Scientist: The target is organic hydroperoxide resistance protein, with this sequence: MLDVAAPPELGGKVTTATNPEQLFAAGYSACFNSALEFQLKKHKVEIEKSTVSATVMLVTDPTDNGVKLEVELEVKIEGLDEETAQKFVKLAHDYCPYSKGIKGNVNVSVELA

The starting minibinder is: SSNKMSNQVTLKAPSEEELDSIAEAAAEVIKATYRRILGDVEVESKKASFEEDEKTGKAKLTVKVKLKNGNEFIVIVKN

Here is the predicted structure of the unmutated complex.
Amino acid sequence: MLDVAAPPELGGKVTTATNPEQLFAAGYSACFNSALEFQLKKHKVEIEKSTVSATVMLVTDPTDNGVKLEVELEVKIEGLDEETAQKFVKLAHDYCPYSKGIKGNVNVSVELA
Amino acid sequence: SSNKMSNQVTLKAPSEEELDSIAEAAAEVIKATYRRILGDVEVESKKASFEEDEKTGKAKLTVKVKLKNGNEFIVIVKN
Repeated sequence: MLDVAAPPELGGKVTTATNPEQLFAAGYSACFNSALEFQLKKHKVEIEKSTVSATVMLVTDPTDNGVKLEVELEVKIEGLDEETAQKFVKLAHDYCPYSKGIKGNVNVSVELA
Repeated sequence: SSNKMSNQVTLKAPSEEELDSIAEAAAEVIKATYRRILGDVEVESKKASFEEDEKTGKAKLTVKVKLKNGNEFIVIVKN
């Protein structure tokens, strides 16, 4: 069993202000958005802006009673119709190194907002 | 009835100073990821917040980061 609530050192240093799950979610949201922008640029599609929400949930792993991660990605794309936005979200998910790296291991849902 | 021993994960409420550091760290990771793939970007704003339902123990840490190019990121960790 992993206890994610173990306190970081509070000496005012950067390490006391971070946790691995928050950094993972931050990296994933940026990776996904970068993959999305790459796919849009490749196909010469312009948008007004995008918002990527990455939720990392800490859940119990029933095989050892430890902790594992689940991920929900929610993408909002302004300036693009829903059907086209769905296609690009799929392209981004297929291209994103985070998505590829955890495929088959971490439960990830990806939805358009 | 359910046995909730499987949900032993807790998220400790950060201080205001810790929230600022959390927001900075998230923004730095986002900026670094962008720079490696899409070139340099600048952060317009960043803010972290924490909320907890004391009755259920469910807690959520949220960081919002907006880049000067208009894109936004919402980073959430919850138990």

Colleague: All structures here, and the effect of every mutation, are computed rather than measured.

Scientist: Would S21K, in the binder's first helix, be a step backward?

Colleague: No, the prediction is more like standing still. Ser21 has no consistent target contact, and the longer lysine only grazes the target's Thr16 and Ala17, apparently too lightly to matter. The starting sequence remains the working design.

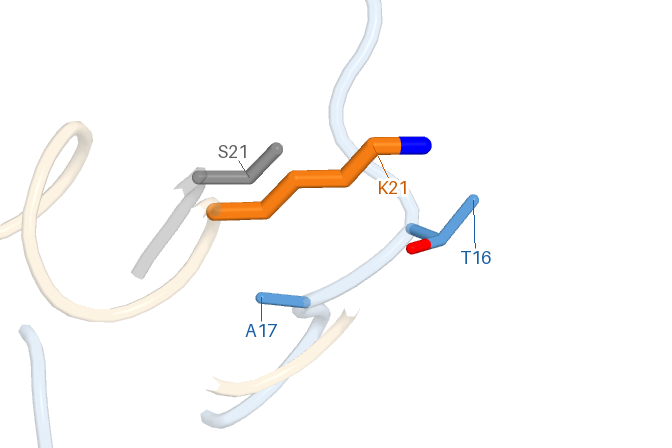
S21K beside the target's Thr16 and Ala17, with the old side chain gray, the new one orange and target residues blue. In every panel, a dashed line is a polar contact in that particular model; a bond that most other predictions lack is treated as absent in the text.

Scientist: How would you characterise the impact of N71Q with F73W, both in the third strand?

Colleague: The modelled bound state is greatly destabilised, with no reliable pose. The binder's Asn71 hydrogen-bonds to the target's Asn33, Glu37 and Ser50, while its Phe73 rests against target Ser29, Ala30 and Asn33. Both replacements are larger, so either could overcrowd this patch.

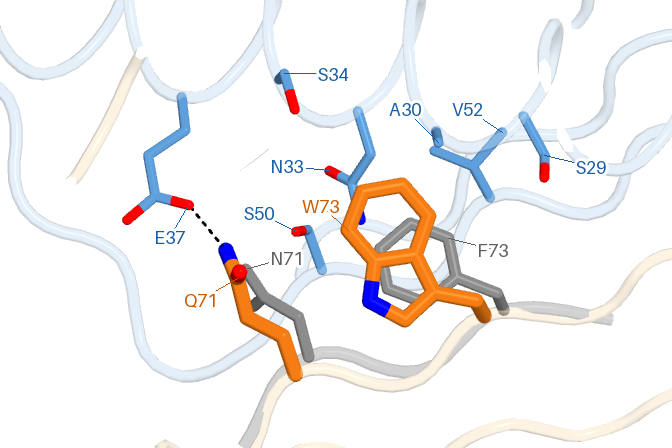
N71Q and F73W near the target's Ser29, Ala30, Asn33, Glu37 and Ser50.

Scientist: Does A26F with T33D, in the first helix, retain, exceed or fall short of the working design's binding?

Colleague: It is predicted to fall far short, and cannot be placed with confidence. The binder's Ala26 skims the target's Gln22 and Ala26, and its Thr33 sits against target Ala30 and Cys31. A bulky ring may not fit, or burying an aspartate's charge may cost too much.

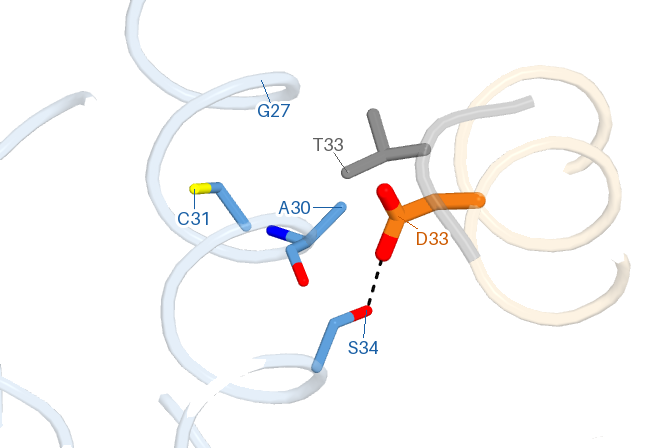
T33D by the target's Gly27, Ala30, Cys31 and Ser34.

Scientist: Would S6T with N7Y, in the loop near the binder's N-terminus, set it back?

Colleague: Yes, predicted binding worsens. Neither residue at position 6 holds a contact. Tyr7 keeps the backbone hydrogen bond to target Thr60 and adds packing against Asn65. However, the binder shifts and its first helix loses hydrogen bonds to target Gln22 and Glu37, which may outweigh that gain.

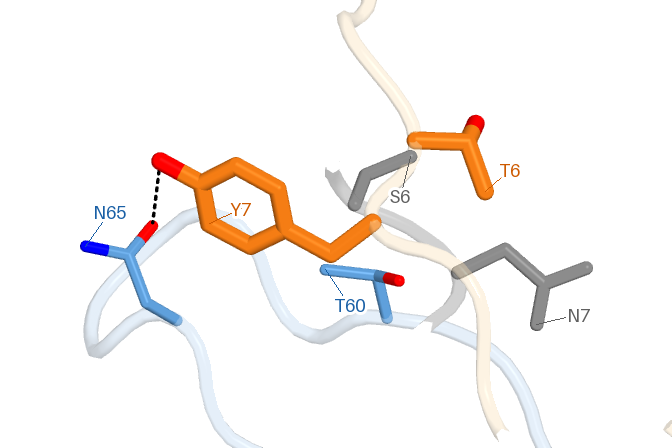
S6T and N7Y with the target's Thr60 and Asn65.

Scientist: What do L11W, in a loop, and I74V, in the third strand, do to the bound state?

Colleague: They destabilise it in the model, and the pose moves. Leu11 brushes the target's Leu58, whereas tryptophan finds no steady partner. Val74 preserves the backbone pairing with target Val52 and Ala54 but, being shorter than isoleucine, loses Thr51. The binder's Lys78 also comes unpaired from target Leu58.

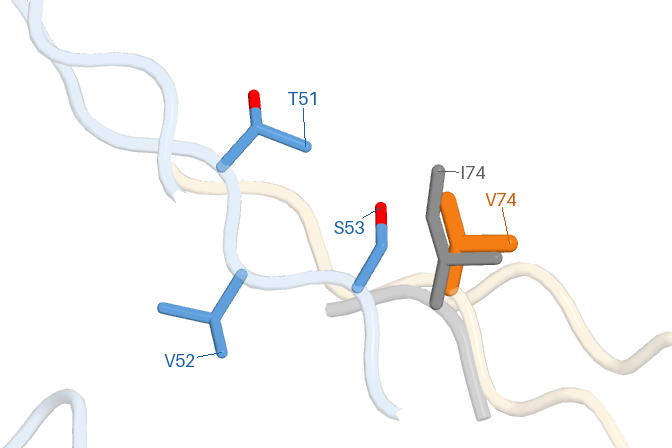
I74V against the target's Thr51, Val52 and Ser53.

Scientist: How does S6E with K78R measure up to the working design?

Colleague: It exceeds it in predicted binding and becomes the working design. At the end of the third strand, Arg78 keeps lysine's backbone pairing and its packing against target Thr55 and Met57, and adds a salt bridge to the target's Glu72. Arginine's longer reach plausibly helps. But Glu6 now grazes target Thr60 and its loop picks up target Val59, so the credit cannot be divided.

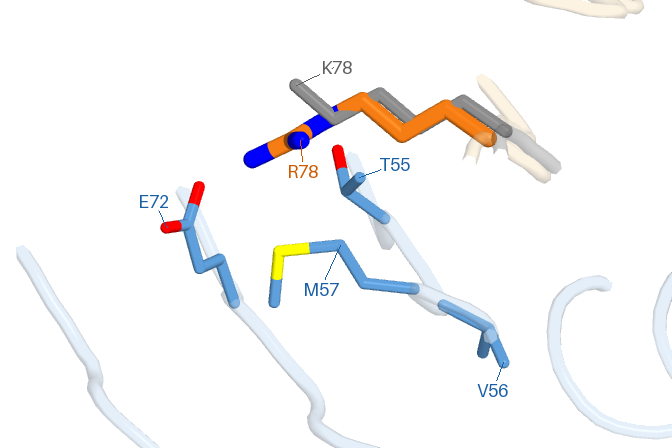
K78R with the target's Thr55, Val56, Met57 and Glu72.

Scientist: Would G70Y with N79Y, at either end of that strand, be a step backward?

Colleague: Yes, a large one by prediction, leaving no dependable pose. The binder's Gly70 and Asn79 only brush the target's Lys49 and Leu58, respectively. The rings may lack room, or the backbone may need a shape that glycine adopts more easily.

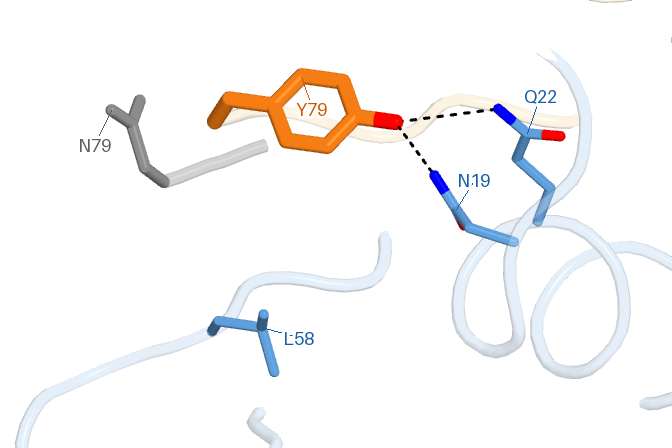
N79Y near the target's Asn19, Gln22 and Leu58.

Scientist: How do V9Q and T33S affect the bound state?

Colleague: It is predicted to be less stable. The binder's loop residue Val9 nestles against target Leu58, Val59 and Val67, a hydrophobic patch that polar glutamine fails to hold. In the first helix, serine lacks threonine's methyl group and only skims target Gly27 and Ala30. Both mutations give up nonpolar packing, the likely cost.

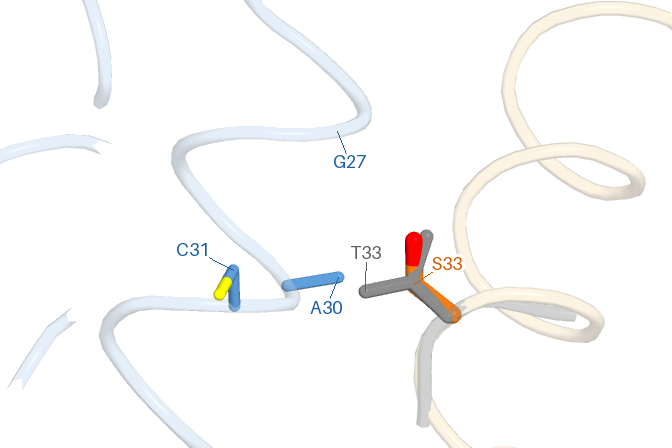
T33S by the target's Gly27, Ala30 and Cys31.

Scientist: Does I22Q with R78F match, beat or trail the working design?

Colleague: It trails far behind in computed binding. In the first helix, glutamine gains a backbone hydrogen bond to the target's Gln22 but loses isoleucine's contact with target Ala17. Phe78 still lies against target Thr55 and Met57, but cannot form the salt bridge and loses the backbone pairing with Leu58. The binder's Val9 also lets go of target Leu58 and Val59, so that whole end seems to loosen.

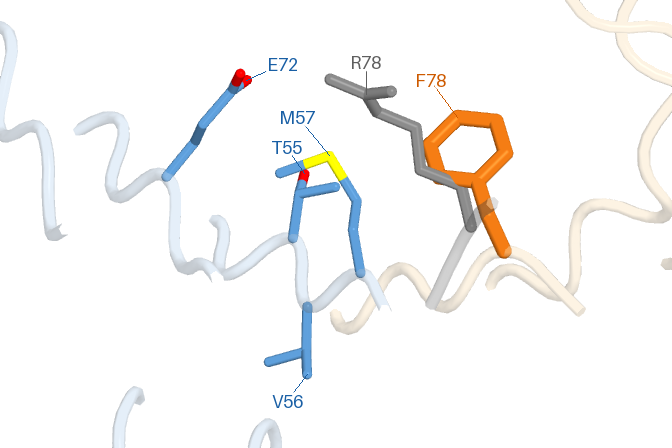
R78F with the target's Thr55, Val56, Met57 and Glu72.

Scientist: Would N71S with R78K lose ground?

Colleague: Yes, binding is expected to weaken. The shorter Ser71 hydrogen-bonds to target Asn33 and Glu37 but no longer reaches Ser50. Lys78, although still positive, loses the salt bridge to target Glu72 and the pairing with Leu58. Side-chain reach may matter at both ends of the strand.

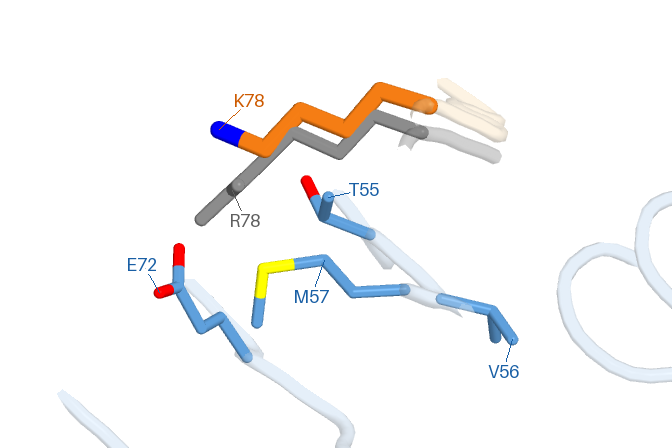
R78K with the target's Thr55, Val56, Met57 and Glu72.

Scientist: What is the impact of K12D, in a binder loop?

Colleague: The predicted bound state is destabilised. Lys12 has no lasting contact, and aspartate just grazes target Thr16. The binder's Asn7 loses target Val59, while its Ile22 regains a backbone hydrogen bond to target Gln22. The charge reversal may matter, but these contacts don't explain the result.

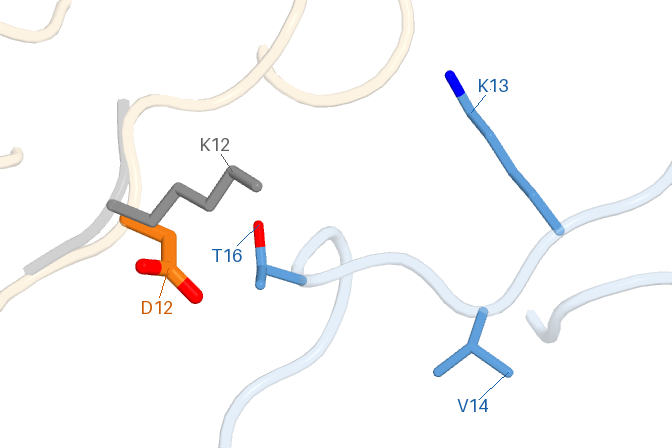
K12D near the target's Lys13, Val14 and Thr16.

Scientist: Where does T33P with V75P stand against the working design?

Colleague: Ahead of it in predicted binding, so both mutations are carried forward. The binder's Pro33 keeps threonine's contact with target Ala30, though not Cys31. In the third strand, Pro75 covers target Ala25 and Ala26 as valine does, and adds a backbone hydrogen bond to Gln22. Proline often disrupts helices and strands, but its compact nonpolar ring may suit this alanine-rich surface. Neither mutation can be credited alone.

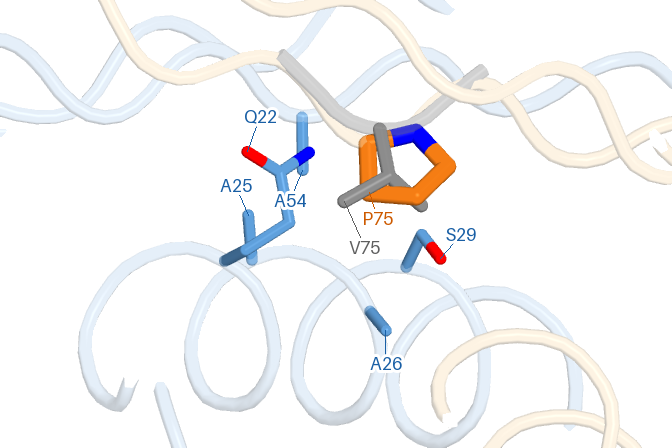
V75P against the target's Gln22, Ala25, Ala26 and Ser29.

Scientist: Would I22L with G70N be a step backward?

Colleague: Yes, the prediction is much worse, with no trustworthy pose. The binder's Ile22 leans on the target's Gln22, and its Gly70 lightly touches target Lys49 and Ser50. Both variants replacing this glycine fare badly, suggesting it matters, although each carries a second mutation.

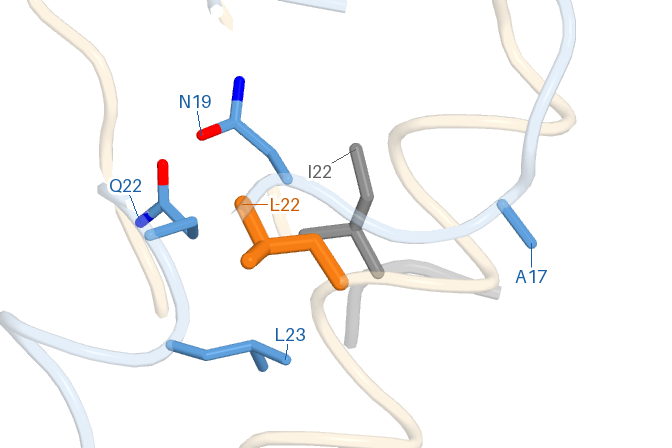
I22L, laid onto the earlier design's pose, near the target's Ala17, Asn19, Gln22 and Leu23.

Scientist: How would you characterise the effect of V63E, in the second strand?

Colleague: It destabilises the modelled complex. The binder's Val63 packs against the target's Gln22, which glutamate hardly reaches, and binder Leu38 loses target Ser34. A charged group is probably a poor substitute for a nonpolar one where the binder's sheet meets the target.

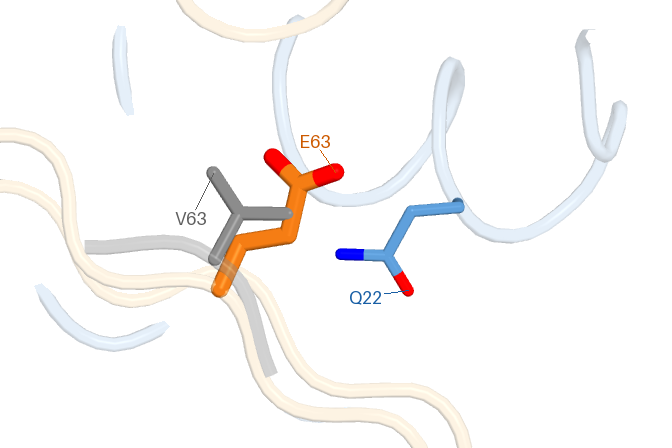
V63E beside the target's Gln22.

Scientist: Does K12Q with I76K retain, exceed or fall short of the working design's binding?

Colleague: It is predicted to retain it, and the working design is unchanged. Gln12 gives up only a glancing contact with target Met1. In the third strand, Lys76 keeps isoleucine's backbone bonds to target Ala54 and Val56 and its packing on Thr55. Lysine's hydrocarbon stem can presumably do that job while its charge stays in water.

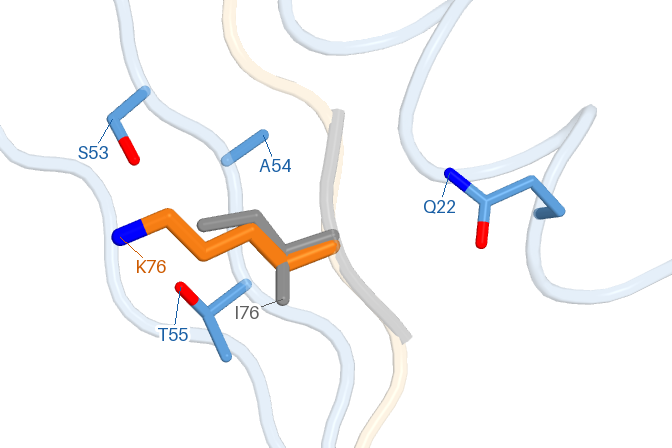
I76K with the target's Ser53, Ala54 and Thr55.

Scientist: Would F73L set the binder back?

Colleague: No, it is a predicted step forward, and joins the working design. Leucine touches the same target residues as phenylalanine: Ser29, Ala30 and Asn33. Meanwhile, the binder's Pro33 gains target Cys31, its Tyr34 packs against target Ala30 and Asn33, and its Lys66 moves away from the like-charged target Lys49. The smaller side chain may let the helix settle closer, which also fits the poor showing of the variant with tryptophan here.

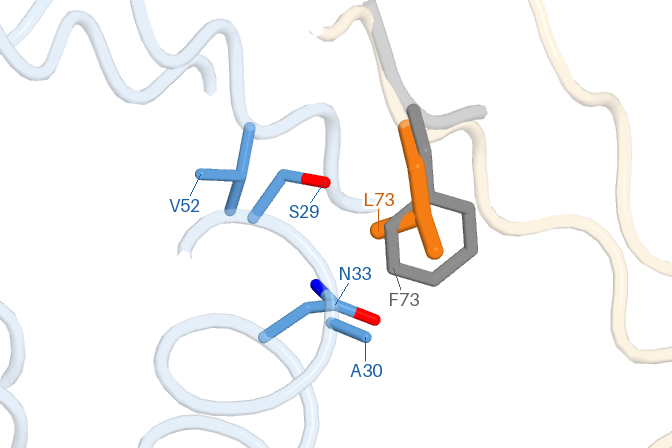
F73L against the target's Ser29, Ala30, Asn33 and Val52.

Scientist: What happens to the bound state with Y34L and R78E?

Colleague: It is strongly destabilised in the prediction, and the binder shifts. In the first helix, Tyr34 lies across target Ala30, Asn33 and Ser34 and hydrogen-bonds to Asn33, while leucine holds none of them. Glu78 loses all of arginine's contacts, perhaps repelled by the target's Glu72. The salt bridge from the binder's own Glu72 to target Lys49 breaks too.

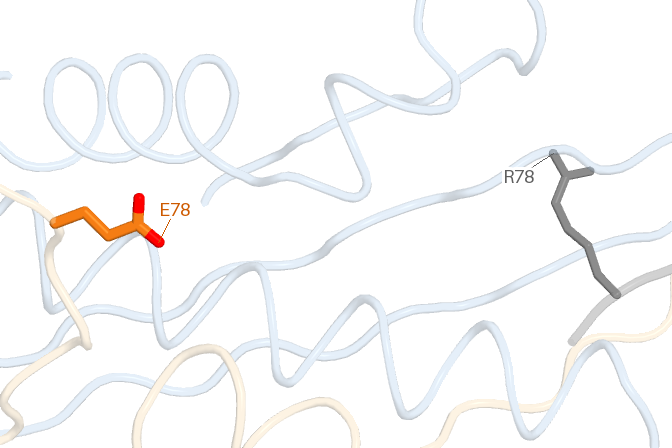
R78E, with the old binder laid onto the new pose and no target residue close enough to draw.

Scientist: Does P75Q with V77I, in the third strand, match, beat or trail the working design?

Colleague: It trails in predicted binding. Gln75 still covers target Ala25 and Ala26, and trades proline's backbone bond for side-chain hydrogen bonds to Gln22 and Ser29. Ile77 meets target Glu21 and Gln22, just as valine does. The contacts offer no clear explanation, though extra bulk or lost rigidity could be responsible.

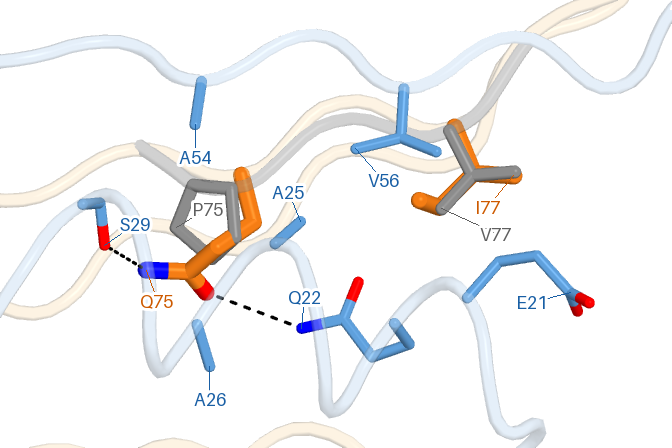
P75Q and V77I with the target's Glu21, Gln22, Ala25, Ala26 and Ser29.

Scientist: Which design is best overall?

Colleague: The one carrying S6E, T33P, F73L, V75P and K78R. It is predicted to bind far better than the start, with a confidently modelled interface. Its sequence is: SSNKMENQVTLKAPSEEELDSIAEAAAEVIKAPYRRILGDVEVESKKASFEEDEKTGKAKLTVKVKLKNGNELIPIVRN

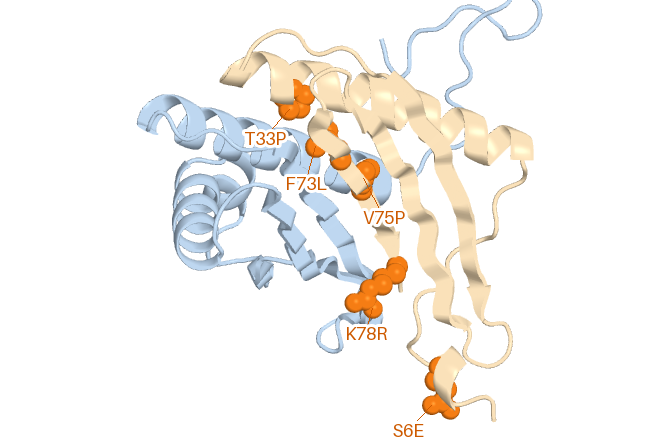
The final complex, with the target pale blue, the binder pale orange and side chains that differ from the start as orange spheres.

Scientist: What does this target want from a binder?

Colleague: The predictions favor a strand whose backbone pairs with the target from Ser50 to Val56, using binder positions 72, 74, 76 and 78. Polar side chains secure its ends: binder Asn71 bonds to target Asn33, Glu37 and Ser50, binder Glu72 meets target Lys49, and binder Arg78 reaches target Glu72. Isoleucine suits position 74, while 76 also accepts lysine.

Against the target's alanine-rich helix, they favor modestly sized nonpolar residues at binder positions 33, 63, 73 and 75, with Tyr34 supplying both packing and a hydrogen bond. Binder Val9 adds a hydrophobic contact with target Leu58.

They disfavor extra bulk facing that helix, acidic residues at binder positions 12, 33, 63 and 78, and replacing Gly70. The warnings about bulk, 33, 70 and 78 are less certain, because they rest on paired mutations.